Minibinder designs against a DUF5615 family PIN-like protein

The starting design was a 91-residue minibinder that lay across a helix and an edge strand of its target, a DUF5615 family PIN-like protein from Actinomycetota. All structures and outcomes described here were computed, and none was measured.

Target: MRLFIDEHYPLEIARELRERDHDVASAIERDDLASSDDSFIFDRLQAERRAIMTNNHRDWRPLCADAIQAGEDHYGLILTADRTLARTRSNIRRFVELLDALFAANPAEDALVNHERWLP

Starting design: QFDLKKPLSDAEIKEIYEIVKKDFKKRGIPFNYTLEQFRKAVREPFDYTEERGFYAKPGKDKKGKNVPAVTYPEDPSNPNNLKQQPVNIDQ

Modelled complex:
Amino acid sequence: MRLFIDEHYPLEIARELRERDHDVASAIERDDLASSDDSFIFDRLQAERRAIMTNNHRDWRPLCADAIQAGEDHYGLILTADRTLARTRSNIRRFVELLDALFAANPAEDALVNHERWLP
Amino acid sequence: QFDLKKPLSDAEIKEIYEIVKKDFKKRGIPFNYTLEQFRKAVREPFDYTEERGFYAKPGKDKKGKNVPAVTYPEDPSNPNNLKQQPVNIDQ
């Protein structure tokens, strides 16, 4: 599994996951994606074979659905909601533990193809 | 393809519901959604807060066939793990 974390999560999550040898990119560190449309970012991330973690299911679920309707694959969508897992600094460890477990259970690059995973 | 700016009628939603239900039965996939739940998933998919699982987006493929995309729990005992797949409704 290769991961992309949107800009609304603490950068420390991606940093700690990389220290555990996981392939994780953060939108905060991706100047090449800055100010780009969600559809452009989505297409770029599929070319990189990355699952996408976001709390913005309104914008991202339809993009995944569009790929499915076009007969294409997407590499997975990981969804969170603030009511159950807030994107605060106090939750960094909880995010890292949950995602570390998800990486361990899904080592294949294509493990989350055409799937949605809700955290926690 | 599908212009989501125009709302589907109740009759159109019911037609799609019956086709999706039949397709799930044919594939051996559990389909435990009422018409009302399906209608909410199609019309206001982003407003149902406690129903993480089922999501249905109307749409067309490259050839103009009606091919809604559906998202559902692959295993009902693991509701946080969902699968997405197309359903061809132009038979």

The binder's first two strands covered the target helix from R61 to A70. Its third strand and the preceding loop paired, backbone to backbone, with target N114, E116 and W118. Each design added mutations to the baseline, the best binder so far, and was compared with it.

F46D/N80D/L82I was disfavored by the calculation, which could not place the binder reliably. Binder F46 had only grazed target H57, but N80 and L82 had paired with target W118 and E116. Disturbing that pairing may have been the cost, though the mutations were not separated.

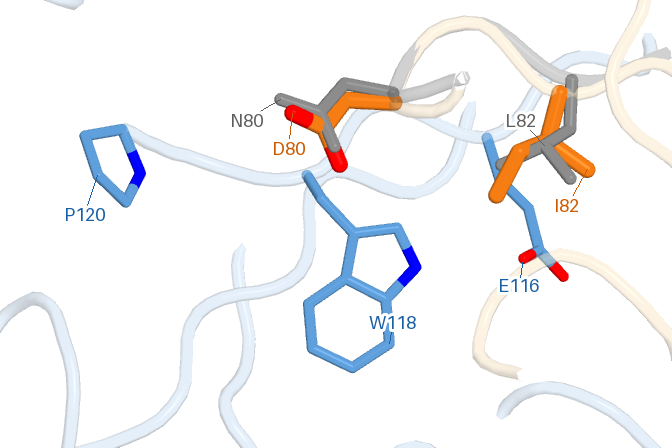
N80D and L82I near target E116, W118 and P120, with old side chains gray, new ones orange and target residues blue. In every panel, a dashed line is a polar contact in that particular model; some don't hold up in repeat predictions, and the text doesn't count them.

R52Y/Q84L lowered predicted affinity and left the pose uncertain. Binder R52 had rested on target W118, while Q84 had packed against target C64 and I68 and hydrogen-bonded to H74. Leucine keeps the greasy character suited to such packing but has no side-chain group for that bond.

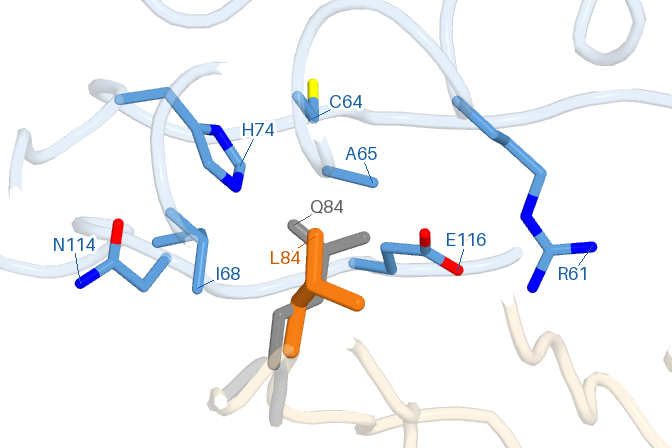
Q84L among target C64, I68, H74 and N114.

V67I/K83Y was predicted to destabilize the complex greatly, and no dependable pose emerged. Binder V67 had bonded to target Q69 through its backbone, and K83 had lain against target H115. Both replacements are bulkier, but the contacts did not show which mattered.

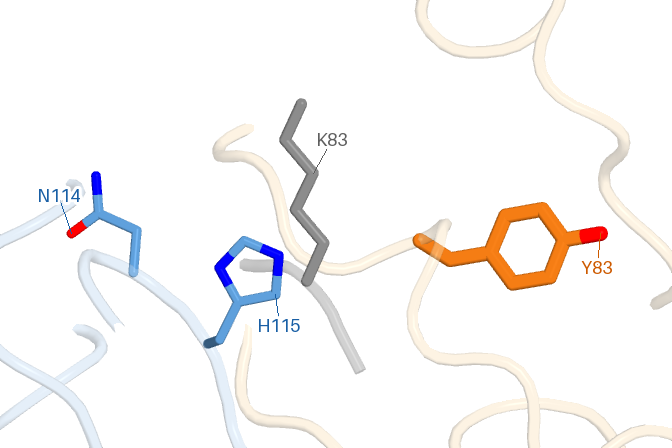
K83Y overlaid on the baseline pose, beside target N114 and H115.

With G53D/K57S, the modelled interaction got much weaker and its geometry became unclear. Binder G53 had skimmed target R61. Binder K57 had stretched over target P62 and A65, forming a salt bridge with D66 and hydrogen bonds with Q69. Serine offers neither the reach nor the charge, a plausible contribution to the loss.

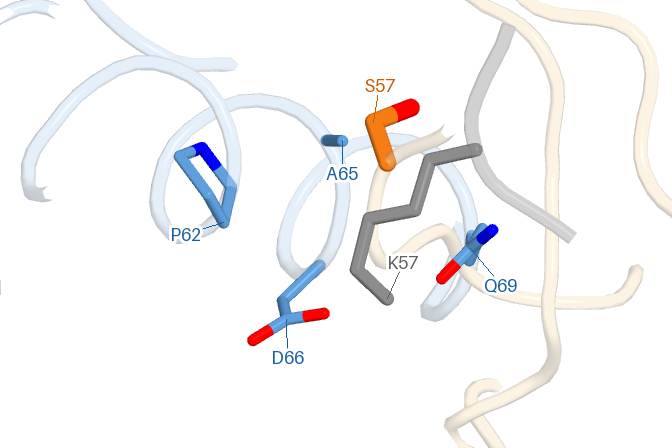
K57S overlaid on the baseline pose, with target P62, A65, D66 and Q69.

P58V/L82V/Q84E was strongly disfavored by the calculation, and the binder found no settled position. Binder P58 had made a backbone bond to target Q69, and L82 and Q84 belonged to the paired strand. Glutamate at 84 may have been a poor match for nonpolar target I68 and nearby acidic E116.

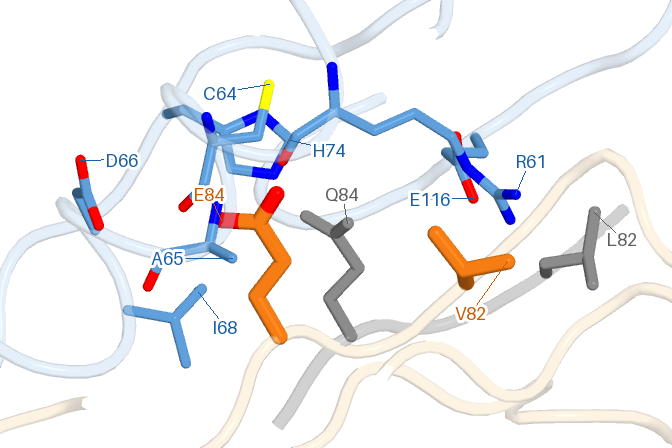
Q84E and L82V overlaid on the baseline pose, near target I68, H74 and E116.

Predicted affinity fell sharply with V67Q/T71W/K83T, leaving no trustworthy model of the complex. The original binder residues had touched target Q69, E116 and H115, respectively. Tryptophan might not fit where the small T71 sat, although the other changes could equally have been responsible.

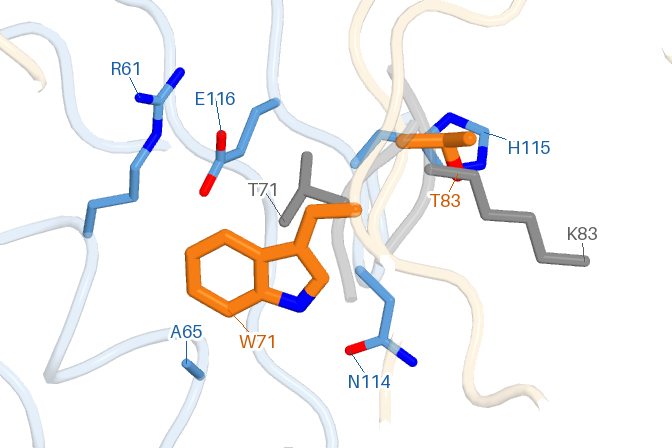
T71W and K83T near target H115 and E116.

D61T/L82E was predicted to be very harmful, and the pose was unresolved. Binder D61 had hardly reached target Q69, whereas L82 had packed on target E116. Placing one carboxylate beside another suggests repulsion.

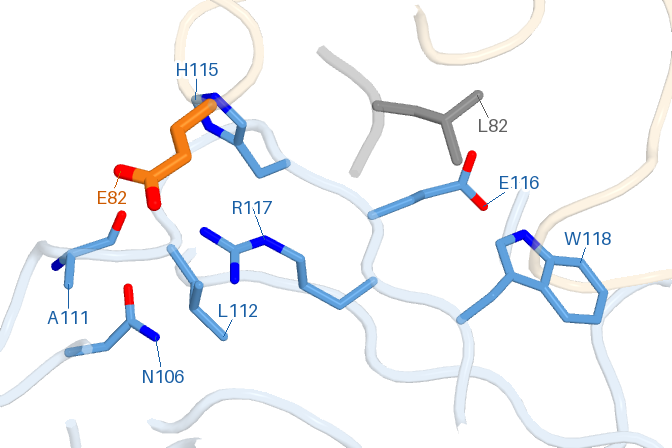
L82E overlaid on the baseline pose, with target E116, R117 and W118.

F46D/Q85R was predicted to stabilize the complex greatly and became the baseline. Binder D46 traded phenylalanine's glancing contact with target H57 for packing and a salt bridge with target R58. Binder position 85 only brushed target I68, before and after. The new charge pair was the likelier explanation, and it suggested that F46D had not been the problem in F46D/N80D/L82I.

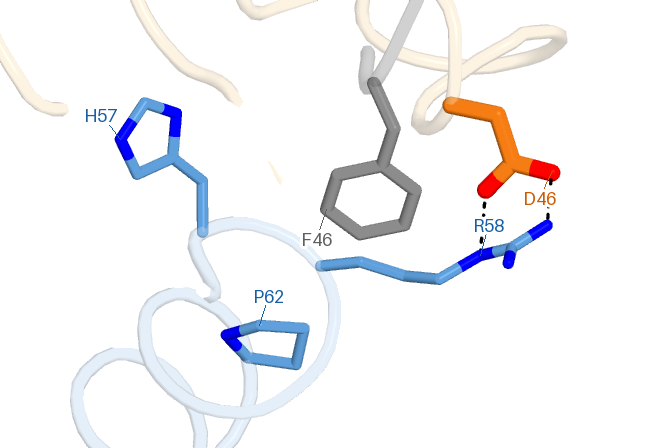
F46D beside target H57, R58 and P62.

K57R/G59V/K62I made the modelled interaction much weaker. Binder R57 still covered target P62 and A65 but lost the salt bridge to D66 and the backbone bond to Q69. Binder I62 gave up lysine's packing on target A70 and salt bridge with E72. New packing of binder V59 on target Q69 apparently could not offset these losses.

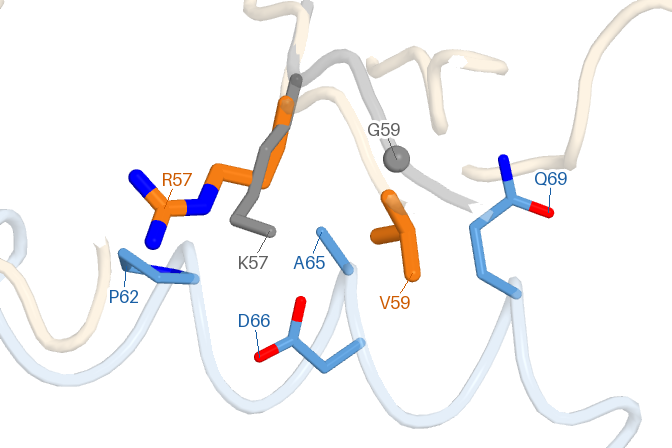
K57R and G59V with target P62, A65, D66 and Q69.

A69L/P86L was disfavored by the calculation. Binder L69 touched target A65, I68 and Q69, as alanine had, and L86 added Q69 to proline's contact with I68. Elsewhere, binder K62 gained a hydrogen bond to the backbone of target A70, while G53 lost its backbone bond to target R61. The larger side chains may have shifted the binder on the helix.

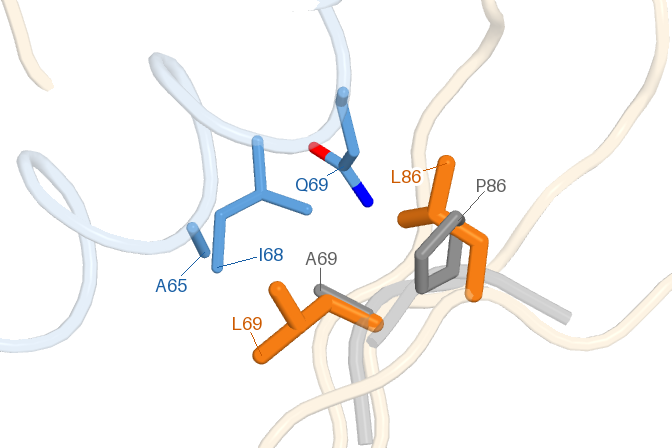
A69L and P86L against target A65, I68 and Q69.

E74Y/N80M/L82H was predicted to destabilize the complex severely, and its placement could not be trusted. Binder E74 had hydrogen-bonded to target H115, and N80 to the backbone of target P120. Methionine cannot stand in for asparagine's polar amide, but the simultaneous change at 82, against target E116, obscured the cause.

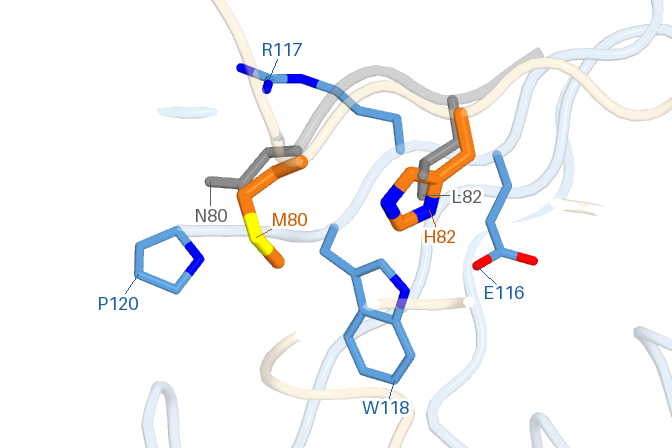
L82H and N80M along target E116, R117, W118 and P120.

R52P/F54L raised predicted affinity and was carried forward. Binder P52 packed on target W118 as arginine had, while L54 lost phenylalanine's faint contact with target R61. Binder D47 gained a salt bridge with target R58 and E50 packed on target A81, although N80 lost its bond to target P120. Proline sits well against aromatic rings and may have steadied this loop.

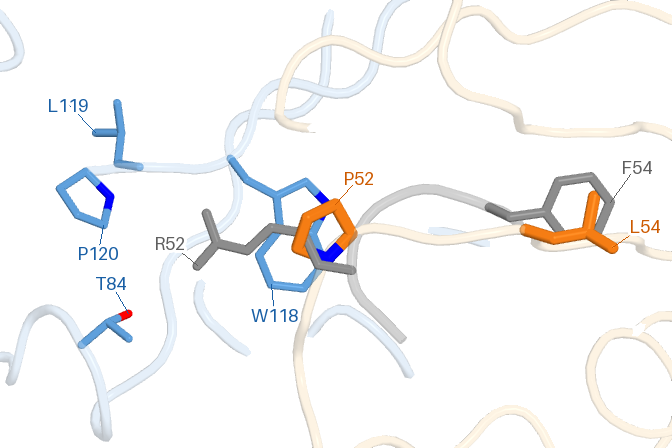
R52P and F54L with target W118, L119 and P120.

N32D/Y48P/L82G was heavily disfavored, with no convincing pose. Binder N32 had made no lasting contact, Y48 had grazed target H57, and L82 had paired with and packed on target E116. Proline restricts a backbone and glycine loosens it, so either could have altered the binder's shape.

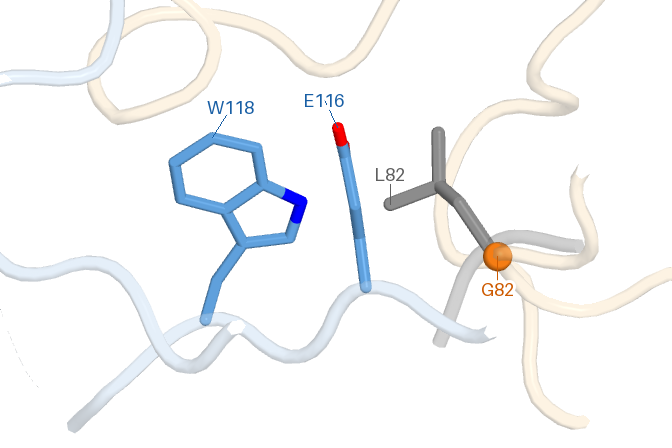
L82G near target E116 and W118.

P68I/P73A/L82G strengthened the modelled interaction and became the baseline. Binder G82 lost its packing on target E116 but kept the backbone pairing. Neither binder I68 nor A73 touched the target consistently, and V67 switched from bonding with target Q69 to packing on it. These contacts did not explain the gain. Leucine at 82 was dispensable here, which cast suspicion on N32D or Y48P in the previous design.

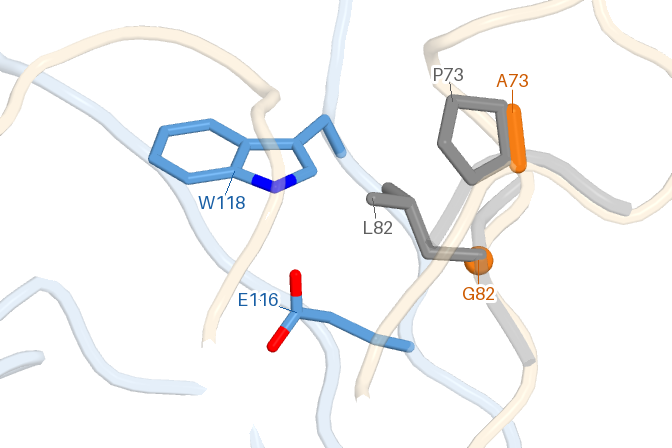
L82G and P73A, with target E116 and W118.

Predicted affinity dropped steeply with E50D/D61L. The shorter binder D50 kept the salt bridge to target R83 but packed there instead of on A81. Binder L61 settled against target Q69, while P58 lost its backbone bond to that residue. Binder K62 and A69 also lost packing on target E72 and I68, respectively, suggesting a looser hold on the helix despite a new bond from binder Q84 to target E116.

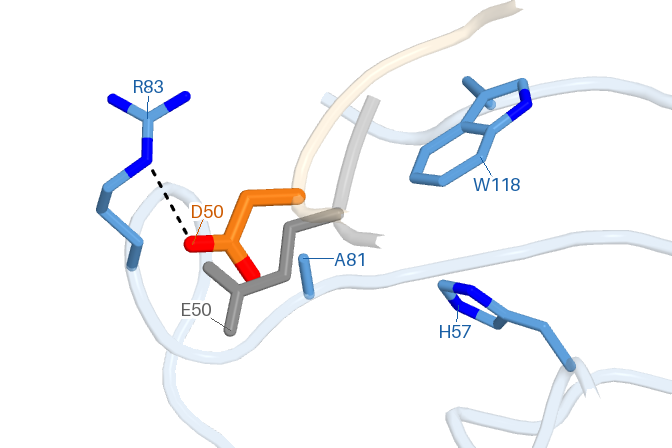
E50D near target H57, A81, R83 and W118.

D47W/E74T was predicted to be harmful. Binder W47 packed on target R58 and bonded to its backbone, where aspartate had barely made contact in this baseline, but T74 lost the hydrogen bond to target H115. Binder T49 reached target W118, while N80 lost both pairing and packing there and N81 left target R117. The loop's gains seemingly came at the strand's expense.

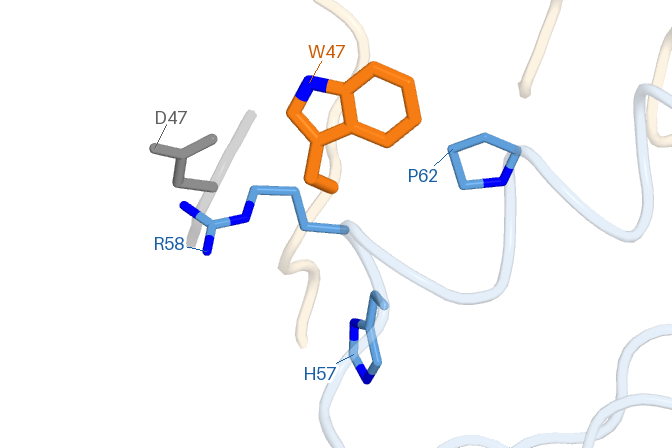
D47W beside target H57, R58 and P62, with the baseline binder overlaid on the new pose.

D47T/N81D/G82N left predicted affinity about the same, so the baseline was kept. Binder D81 added a salt bridge with target R117 and a hydrogen bond to H115, and N82 restored packing on target E116. Meanwhile, binder E74 lost its own bond to target H115, and T47 moved out of contact. The gains and losses may have cancelled.

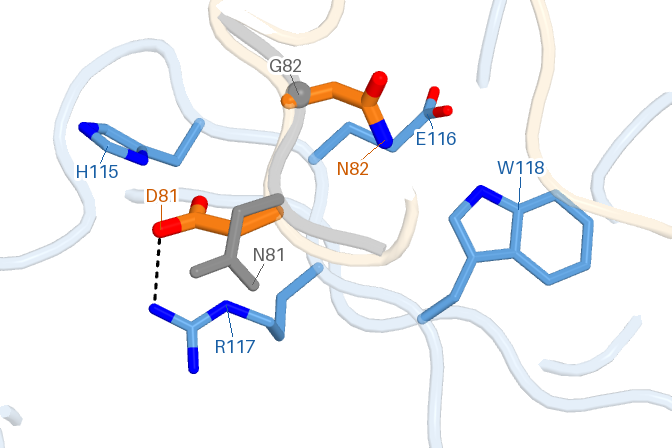
G82N and N81D along target H115, E116, R117 and W118.

The best design overall carried F46D/R52P/F54L/P68I/P73A/L82G/Q85R. The calculation favored it greatly over the start and gave a confident interface, although the salt bridges to target R58 were no longer among its steady contacts.

Final design: QFDLKKPLSDAEIKEIYEIVKKDFKKRGIPFNYTLEQFRKAVREPDDYTEEPGLYAKPGKDKKGKNVIAVTYAEDPSNPNNGKQRPVNIDQ

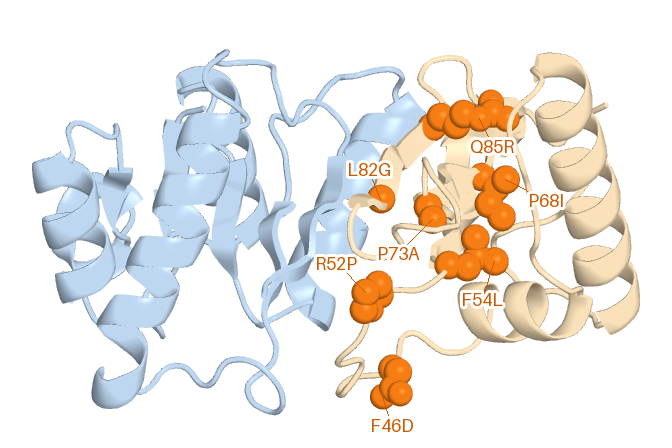
The final complex, with the target pale blue, the binder pale orange and side chains that differ from the start as orange spheres.

For this target, the predictions favored keeping both the strand pairing and the hold on the helix. Binder N80, G82 and Q84 paired with target W118, E116 and N114, with Q84's amide also reaching target H74. Position 82 could serve through its backbone alone and accepted glycine or asparagine. On the helix, the favored binder residues were lysines at 57 and 62, facing target D66 and E72, and compact A69 and P86 against target I68. In the loop, they were proline at 52 on target W118 and glutamate at 50 by target A81 and R83. Aspartate at binder 46, near target R58, came with a large predicted gain.

The calculation disfavored designs that replaced either lysine or Q84, added bulk at binder 69, 71 or 86, or bought new packing at the cost of existing backbone bonds to target Q69 or W118 through changes at binder 59, 61 or 47. Because mutations always came in groups, these preferences for single positions remain inferences.